# Design review: a nanobody against a DUF397 protein

The target was a DUF397 domain-containing protein from Saccharothrix: MPYTPSATARGWFKSSFSTASGDCVEVMFDGAVVQVRDTKDQGAGPVITVDAAAWDDFLGQLVSGSVEADGALAVLPGPRGGAILRARDEDTGLRYTRGEWEMFMRGVRAGEFTHSAVVARAS

The starting binder was a 117-residue nanobody (VHH): QLQLVESGGGLVQAGGSLRLSCTASGSADLWGWFRQGPGKEREFVASIVIDEDATYYVDSVKGRFTISRDNAKNTLYLQMNSLKSEDTAVYYCAAWNDTSPGFTFHWGKGTRVTVSS

Co-folded model of the target and the binder:
Amino acid sequence: MPYTPSATARGWFKSSFSTASGDCVEVMFDGAVVQVRDTKDQGAGPVITVDAAAWDDFLGQLVSGSVEADGALAVLPGPRGGAILRARDEDTGLRYTRGEWEMFMRGVRAGEFTHSAVVARAS
Amino acid sequence: QLQLVESGGGLVQAGGSLRLSCTASGSADLWGWFRQGPGKEREFVASIVIDEDATYYVDSVKGRFTISRDNAKNTLYLQMNSLKSEDTAVYYCAAWNDTSPGFTFHWGKGTRVTVSS
Repeated sequence: MPYTPSATARGWFKSSFSTASGDCVEVMFDGAVVQVRDTKDQGAGPVITVDAAAWDDFLGQLVSGSVEADGALAVLPGPRGGAILRARDEDTGLRYTRGEWEMFMRGVRAGEFTHSAVVARAS
Repeated sequence: QLQLVESGGGLVQAGGSLRLSCTASGSADLWGWFRQGPGKEREFVASIVIDEDATYYVDSVKGRFTISRDNAKNTLYLQMNSLKSEDTAVYYCAAWNDTSPGFTFHWGKGTRVTVSS
């Protein structure tokens, strides 16, 4: 697995498969919680916050293709092959284009976003 | 501002059927039904992505509920069959247009469904 630690030095990080200037899924680990945002709004849009254990479970569901629509996190299909990420308890969510979601998924499959793995590497 | 008005709720015996309607003041790219049962948080029920006619359902309603849309009337439907007491809830229509920053549903005021045993 390629290592890209300098891209996340200020807490927010994205898939190593995303271009440096491309809009993308960004994730931040803050203790036992995970925060997710969309870079298209320059950080001004909604931020989803979820427990790290629930995040890691969600990532496993994504890899297996069995994401529950009513779990702590859910993915709704968006227009033109995109994805909408939503926390169960919130009225707002994050819309990603197909390309943005694809790069995120490549990172997920490579283990780049698994909270337990990333926190262990950073420590 | 997209406006959504639900109708079709009511009291029904278990095993019965209802059809909910949601009329919108304009079009949307994504439509959905959500519900909030007594003392519970709002949960997803079903959605439809307009460009692809793709539908999605929470597991507890698969095979019993059908989401559909009438493009000419800007109307979303939820056909609910084989109703159970746990389906008792206020049902909310939701829609999203591409003009929102991020993803924010526009919500109706809800229509109450009560399923008696």

The site lay across the target's strands at L76 to P79, I84 to R86 and T92 to R95, together with neighbouring loops. At the start, binder F44 and F105 rested against target L76, binder V49 and Y56 lay by the prolines of the same strand, and binder W96 and F103 covered target I84. Binder D51 and D98 formed salt bridges with target R80 and R95, respectively.

All structures and binding outcomes here were computed, and none was measured experimentally. Residues are numbered sequentially along each chain, not by an antibody scheme. Every mutation was made in the binder, on the best design so far.

## 1. I50V+D98L+P101S+F103A

With I50V+D98L+P101S+F103A, the binder was predicted to far outperform the starting design. P101 had made no steady contact, whereas S101 met target D38, hydrogen-bonded to D41 and paired its backbone with that of R95. L98 traded the salt bridge for packing against target P79, I84 and R95. A103 lost the ring's contacts but kept the backbone bond to target G93, and position 50 stayed out of contact.

Unlike proline, serine has a backbone NH and a hydroxyl, which may have helped seat the binder's loop, although no mutation was isolated. All four were carried forward.

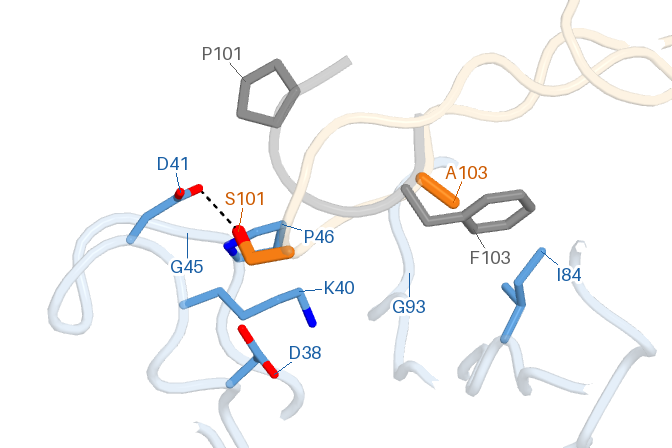
F103A and P101S near target D38, D41, I84 and G93, with old side chains in gray, new ones in orange and target residues in blue. In every panel, a dashed line is a polar contact in that particular model; the description keeps to bonds found in a majority of the models.

## 2. V49I

According to the prediction, V49I left the binder about as good at holding the target. Valine touched target P79, and the longer isoleucine reached G78 as well. The extra contact brought no clear benefit, so design 1 was kept.

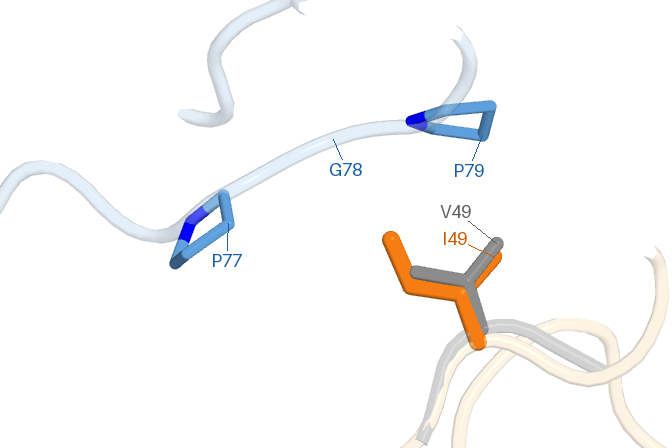
V49I beside target P77, G78 and P79.

## 3. L30N+V49L+S100T+G102P

The computed consequence of L30N+V49L+S100T+G102P was greatly weakened binding. The variant could not be placed reliably, so its contacts were unknown. Previously, binder L30 had touched target I84, and binder G102 had lain close to target G93, L94 and R95. Proline may have distorted that closely fitted stretch, or asparagine may have cost a nonpolar contact. The set was dropped.

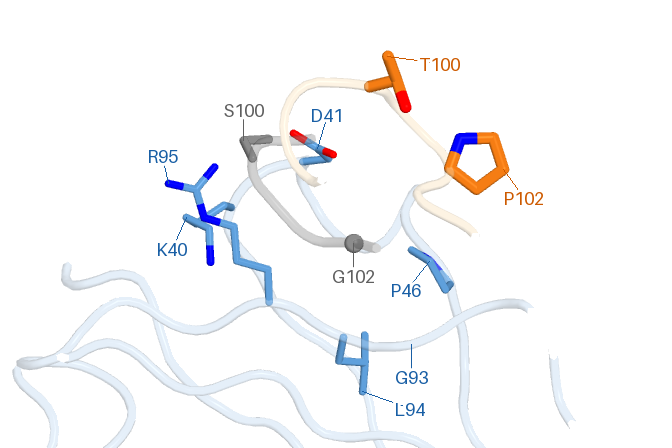
S100T and G102P laid onto the earlier design's pose, near target K40, D41, P46 and R95.

## 4. S100R

On this prediction, S100R made little difference to binding. Arginine kept serine's packing and backbone bond with target K40, added a bond to that residue's backbone, and replaced the hydrogen bond to target D41 with a salt bridge. The cost of ordering and desolvating a long, charged side chain may have offset the gain. S100 stayed.

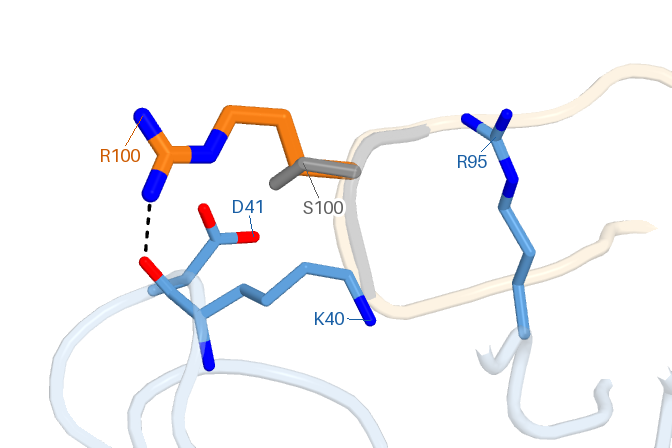
S100R with target K40, D41 and R95.

## 5. W96F+T99S+S100R+S101T

The W96F+T99S+S100R+S101T variant showed poorer predicted binding. T101 kept the backbone pairing with target R95 but lost serine's hydrogen bond to target D41, while R100 paired with target D23 rather than D41. F96 settled against target L76 as binder F105 left it, and binder W107 lost its bond to target D91. Either the loss of bonds to D41 or this wider rearrangement could have been responsible. Design 1 remained the best so far.

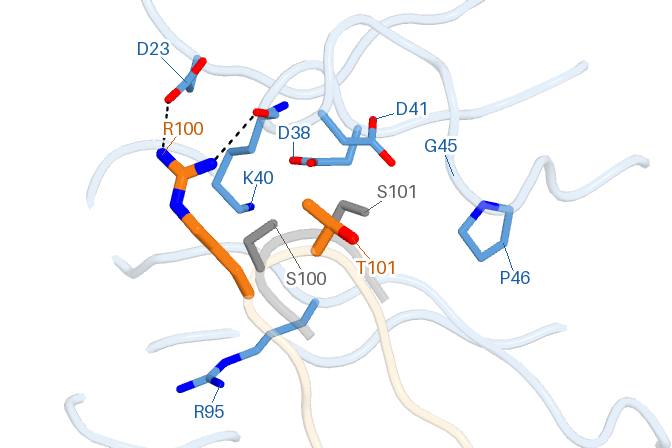
S101T and S100R among target D23, D38, K40, D41 and R95.

## 6. E52R+L98V+G102D+F105V

Set against E52R+L98V+G102D+F105V, the best design so far was predicted to be much the better binder. No dependable complex emerged for the variant, and it was discarded. E52 had formed a salt bridge with target R80, so arginine there might have been repelled. Valine would also struggle to replace the F105 ring, which had spanned target L76, I84, R86 and D91.

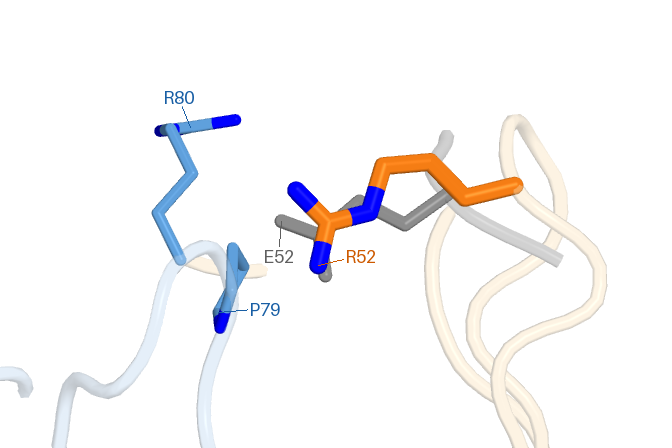
E52R laid onto the earlier design's pose, beside target P79 and R80.

## 7. E52F

According to the prediction, E52F made the binder worse at holding the target. Glutamate had lain against target P79 and R80, engaging both the charge and the backbone of R80. Phenylalanine could form neither bond and found no steady contact. Farther away, binder F105 lost target L76. As a lone mutation, this suggested that the polar pairing with R80 mattered, and E52 was retained.

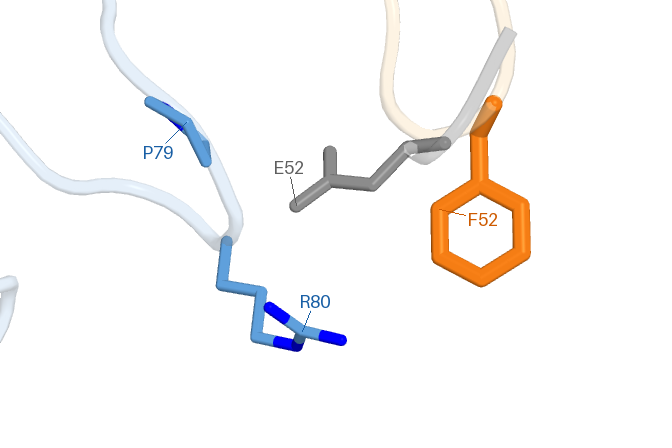
E52F next to target P79 and R80.

## 8. T99S

The modelled consequence of T99S was essentially preserved binding. Both residues bonded to target R95 through their own backbone, so threonine's methyl group appeared dispensable. With S100R also neutral alone, the loss in design 5 more likely came from W96F, S101T or the combination. T99S was not adopted.

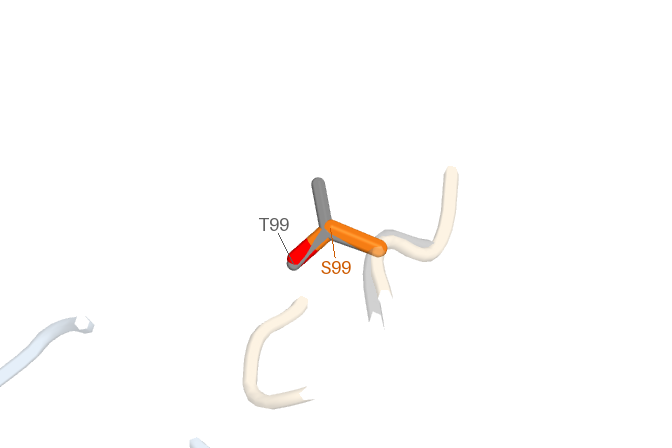
T99S, with no target residue close enough to be drawn.

## 9. G102A

On this prediction, G102A made binding stronger. Glycine had only grazed target P46, G93, L94 and R95. Alanine packed against P46, and the neighbouring binder residue A103 gained contact with target I84. The methyl group probably filled a small gap beside the proline ring and may also have steadied the loop. G102A was carried forward, making this the best design so far.

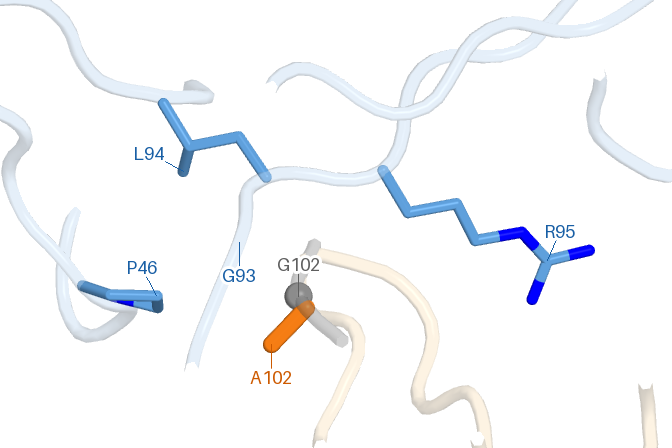
G102A among target P46, G93, L94 and R95.

## 10. Y56L+S101N+A102E+F105Y

The Y56L+S101N+A102E+F105Y variant showed far poorer computed binding. Yet L56 still met target P77, N101 kept the bonds to target D41 and R95, and E102 still touched target P46. Y105 lost target L76, and binder E41 and E43 lost contacts with target loops. Placing a charge against P46 may have been costly, but the contacts did not fully explain so large a drop. Design 9 was kept.

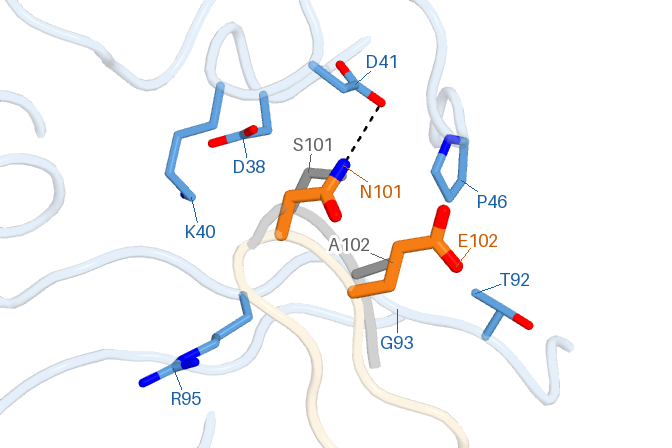
S101N and A102E near target D38, K40, D41, P46 and T92.

## 11. V49I

With V49I, now made on design 9, the binder was predicted to roughly match the best design so far. Isoleucine again added target G78 to the contact with P79. Binder F34 lost target L76 and binder E52 lost its salt bridge to target R80, hinting that E52 offered more than that bridge alone. Valine stayed.

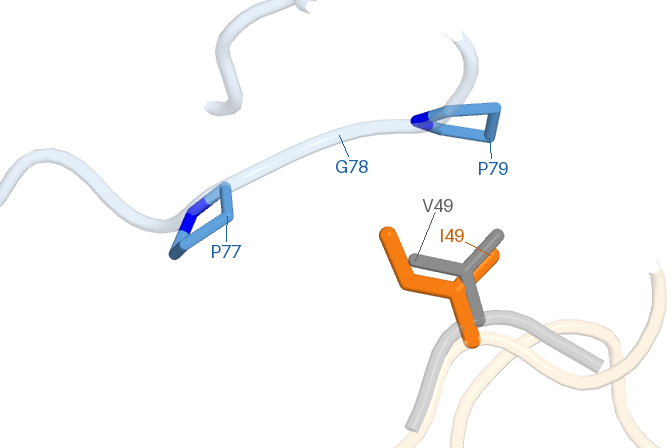
V49I alongside target P77, G78 and P79.

## 12. V49H+Y56S+A103N+F105K

According to the prediction, V49H+Y56S+A103N+F105K made the binder far worse at holding the target. Its position on the target was uncertain. The replaced residues had together covered target L76, P77, P79 and I84, a nonpolar surface likely to suit these more polar side chains poorly. K105 might also have faced the like charge of target R86. None of the mutations was kept.

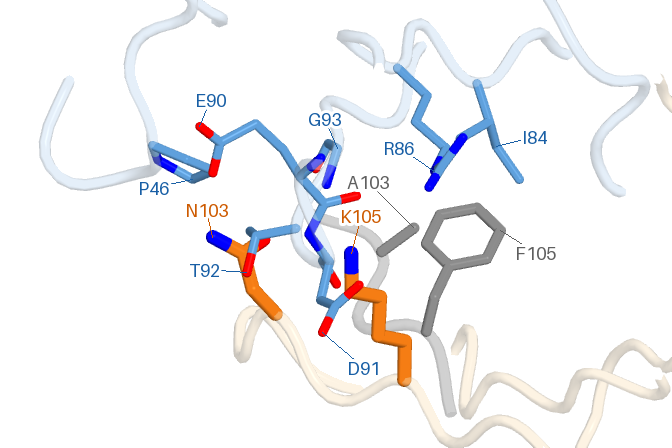
F105K and A103N laid onto the earlier design's pose, near target I84, R86, D91 and G93.

## 13. S100R

The predicted consequence of S100R on design 9 was largely preserved binding. Arginine maintained serine's contacts with target K40 and this time formed salt bridges with both D23 and D41 of the target. Even so, it did no better than the small hydroxyl, as often happens with ion pairs that compete with water. S100 was retained.

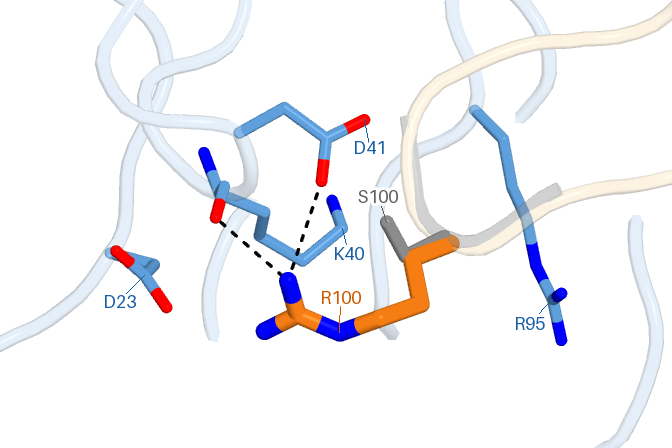
S100R with target D23, K40, D41 and R95.

## 14. E52Y+W96V+A103L+F105Y

On this prediction, E52Y+W96V+A103L+F105Y made binding much weaker. The model gave no trustworthy arrangement from which to read new contacts. E52Y removed the acidic partner of target R80, as E52F had. Larger side chains at binder positions 103 and 105 may also have disturbed their backbone pairing with target G93 and D91. Design 9 remained the best so far.

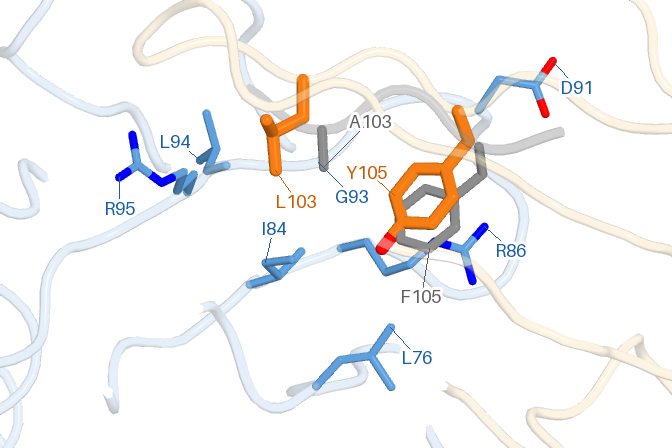
F105Y and A103L with target L76, I84, R86, D91 and G93.

## 15. S101G+A102S+A103R+T104A

The S101G+A102S+A103R+T104A variant showed far poorer modelled binding. It had no well-defined placement and was set aside. Glycine removed the hydroxyl that had bonded to target D41, while serine and arginine replaced methyl groups that had rested on target P46 and I84. Any of these could have loosened the loop. T104 had made only glancing contact with target D91.

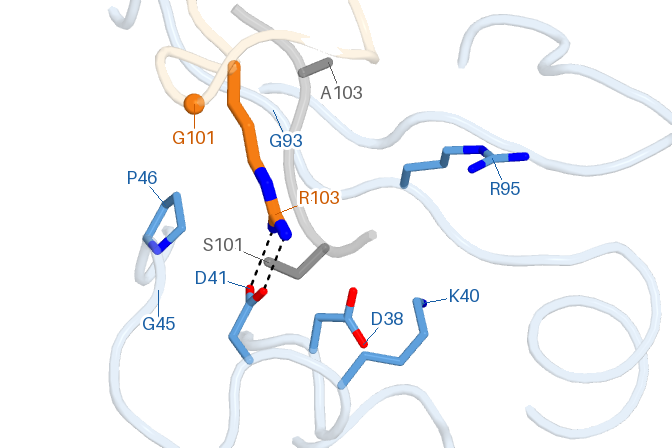
A103R and S101G laid onto the earlier design's pose, near target D38, D41, P46, G93 and R95.

## 16. Y56M+T99R+A103E+T104S

Compared with Y56M+T99R+A103E+T104S, the best design so far was expected to bind far better, and it was kept. The variant's binding geometry was unresolved. A103E would have brought a charge beside target I84, T99R a like charge near target R95, and Y56M would have taken the ring off target P77. These possible costs could not be separated.

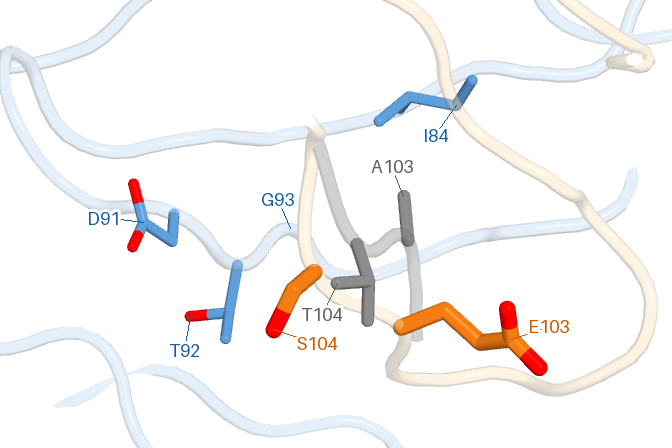
A103E and T104S laid onto the earlier design's pose, beside target I84, D91, T92 and G93.

## 17. V49I+T99S+S100R+T104V

According to the prediction, V49I+T99S+S100R+T104V made the binder no clearly better or worse at holding the target. The first three mutations made much the same contacts as they had singly, and binder E52 again lost its salt bridge. V104 only brushed target D91 and T92, much as threonine had brushed D91, so a hydroxyl seemed unnecessary there. The set was not adopted.

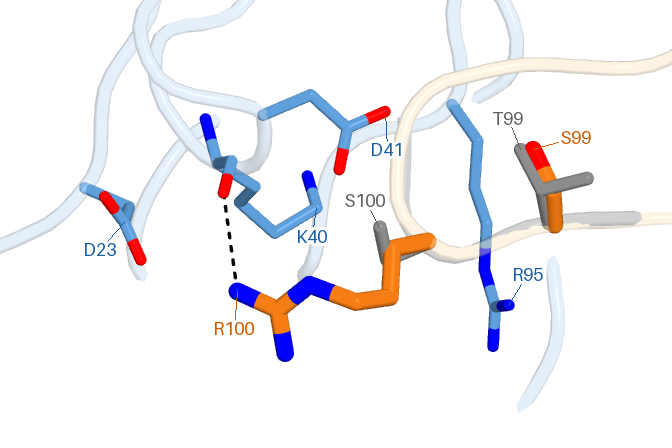
S100R and T99S near target D23, K40, D41 and R95.

## 18. E52V+Y56L+T99E+S100G

The computed consequence of E52V+Y56L+T99E+S100G was greatly weakened binding. V52 lost target P79 and R80, although binder D51 picked up a salt bridge to R80. G100 gave up target K40 and D41 and took over the backbone bond to target R95 from position 99, suggesting that the loop had slipped. L56 still touched target P77, but binder F105 and W107 lost packing with target L76 and R86, respectively. The mutations were dropped.

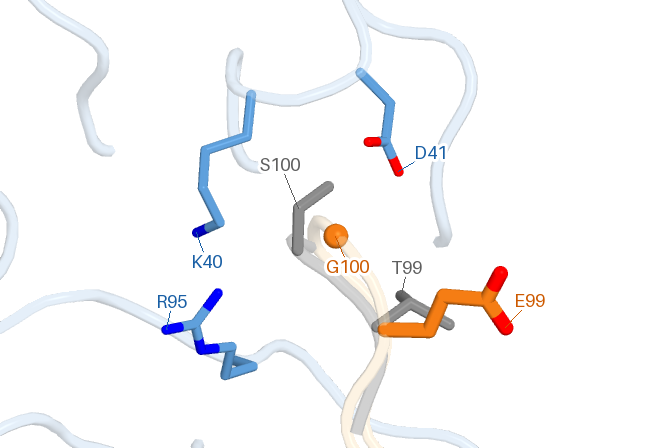
S100G and T99E with target K40, D41 and R95.

## The final design

Design 9 was the best overall. It carried I50V+D98L+P101S+G102A+F103A and was predicted to bind far better than the start, with a confidently modelled interface.

Its sequence was: QLQLVESGGGLVQAGGSLRLSCTASGSADLWGWFRQGPGKEREFVASIVVDEDATYYVDSVKGRFTISRDNAKNTLYLQMNSLKSEDTAVYYCAAWNLTSSAATFHWGKGTRVTVSS

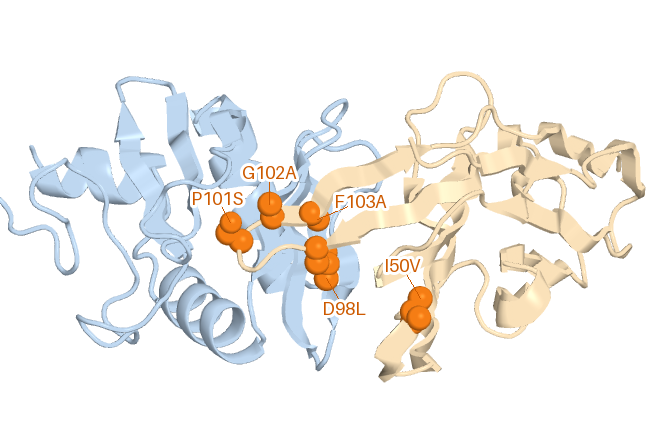
The whole final complex, with the target in pale blue, the binder in pale orange and side chains that differ from the start as orange spheres.

## What this target wants from a binder

The predictions favored a binder loop running along the target's D91 to R95 stretch, with binder positions 101, 103 and 105 pairing backbone to backbone with target R95, G93 and D91. Small side chains suited its centre: serine at 101 to bond with target D41, and alanines at 102 and 103 to meet target P46 and I84. Only the benefit of A102 was shown in isolation.

Around that loop, the favored design covered nonpolar surface. Binder F34, F44 and F105 met target L76, binder Y56 met P77, and binder V49 and L98 met P79, while binder W107 engaged target R86 and D91. Glutamate was preferred at binder position 52, beside target R80, and every design that replaced it fared worse.

V49I, T99S, S100R and, in combination, T104V were tolerated without predicted gain, so added contacts alone were a poor guide. The predictions argued against removing E52 or giving up the bonds to target D41. They also disfavored bulky or charged residues at 102 and 103 and replacements of Y56 or F105, although those cautions, like the one on D41, rested on designs with several mutations at once.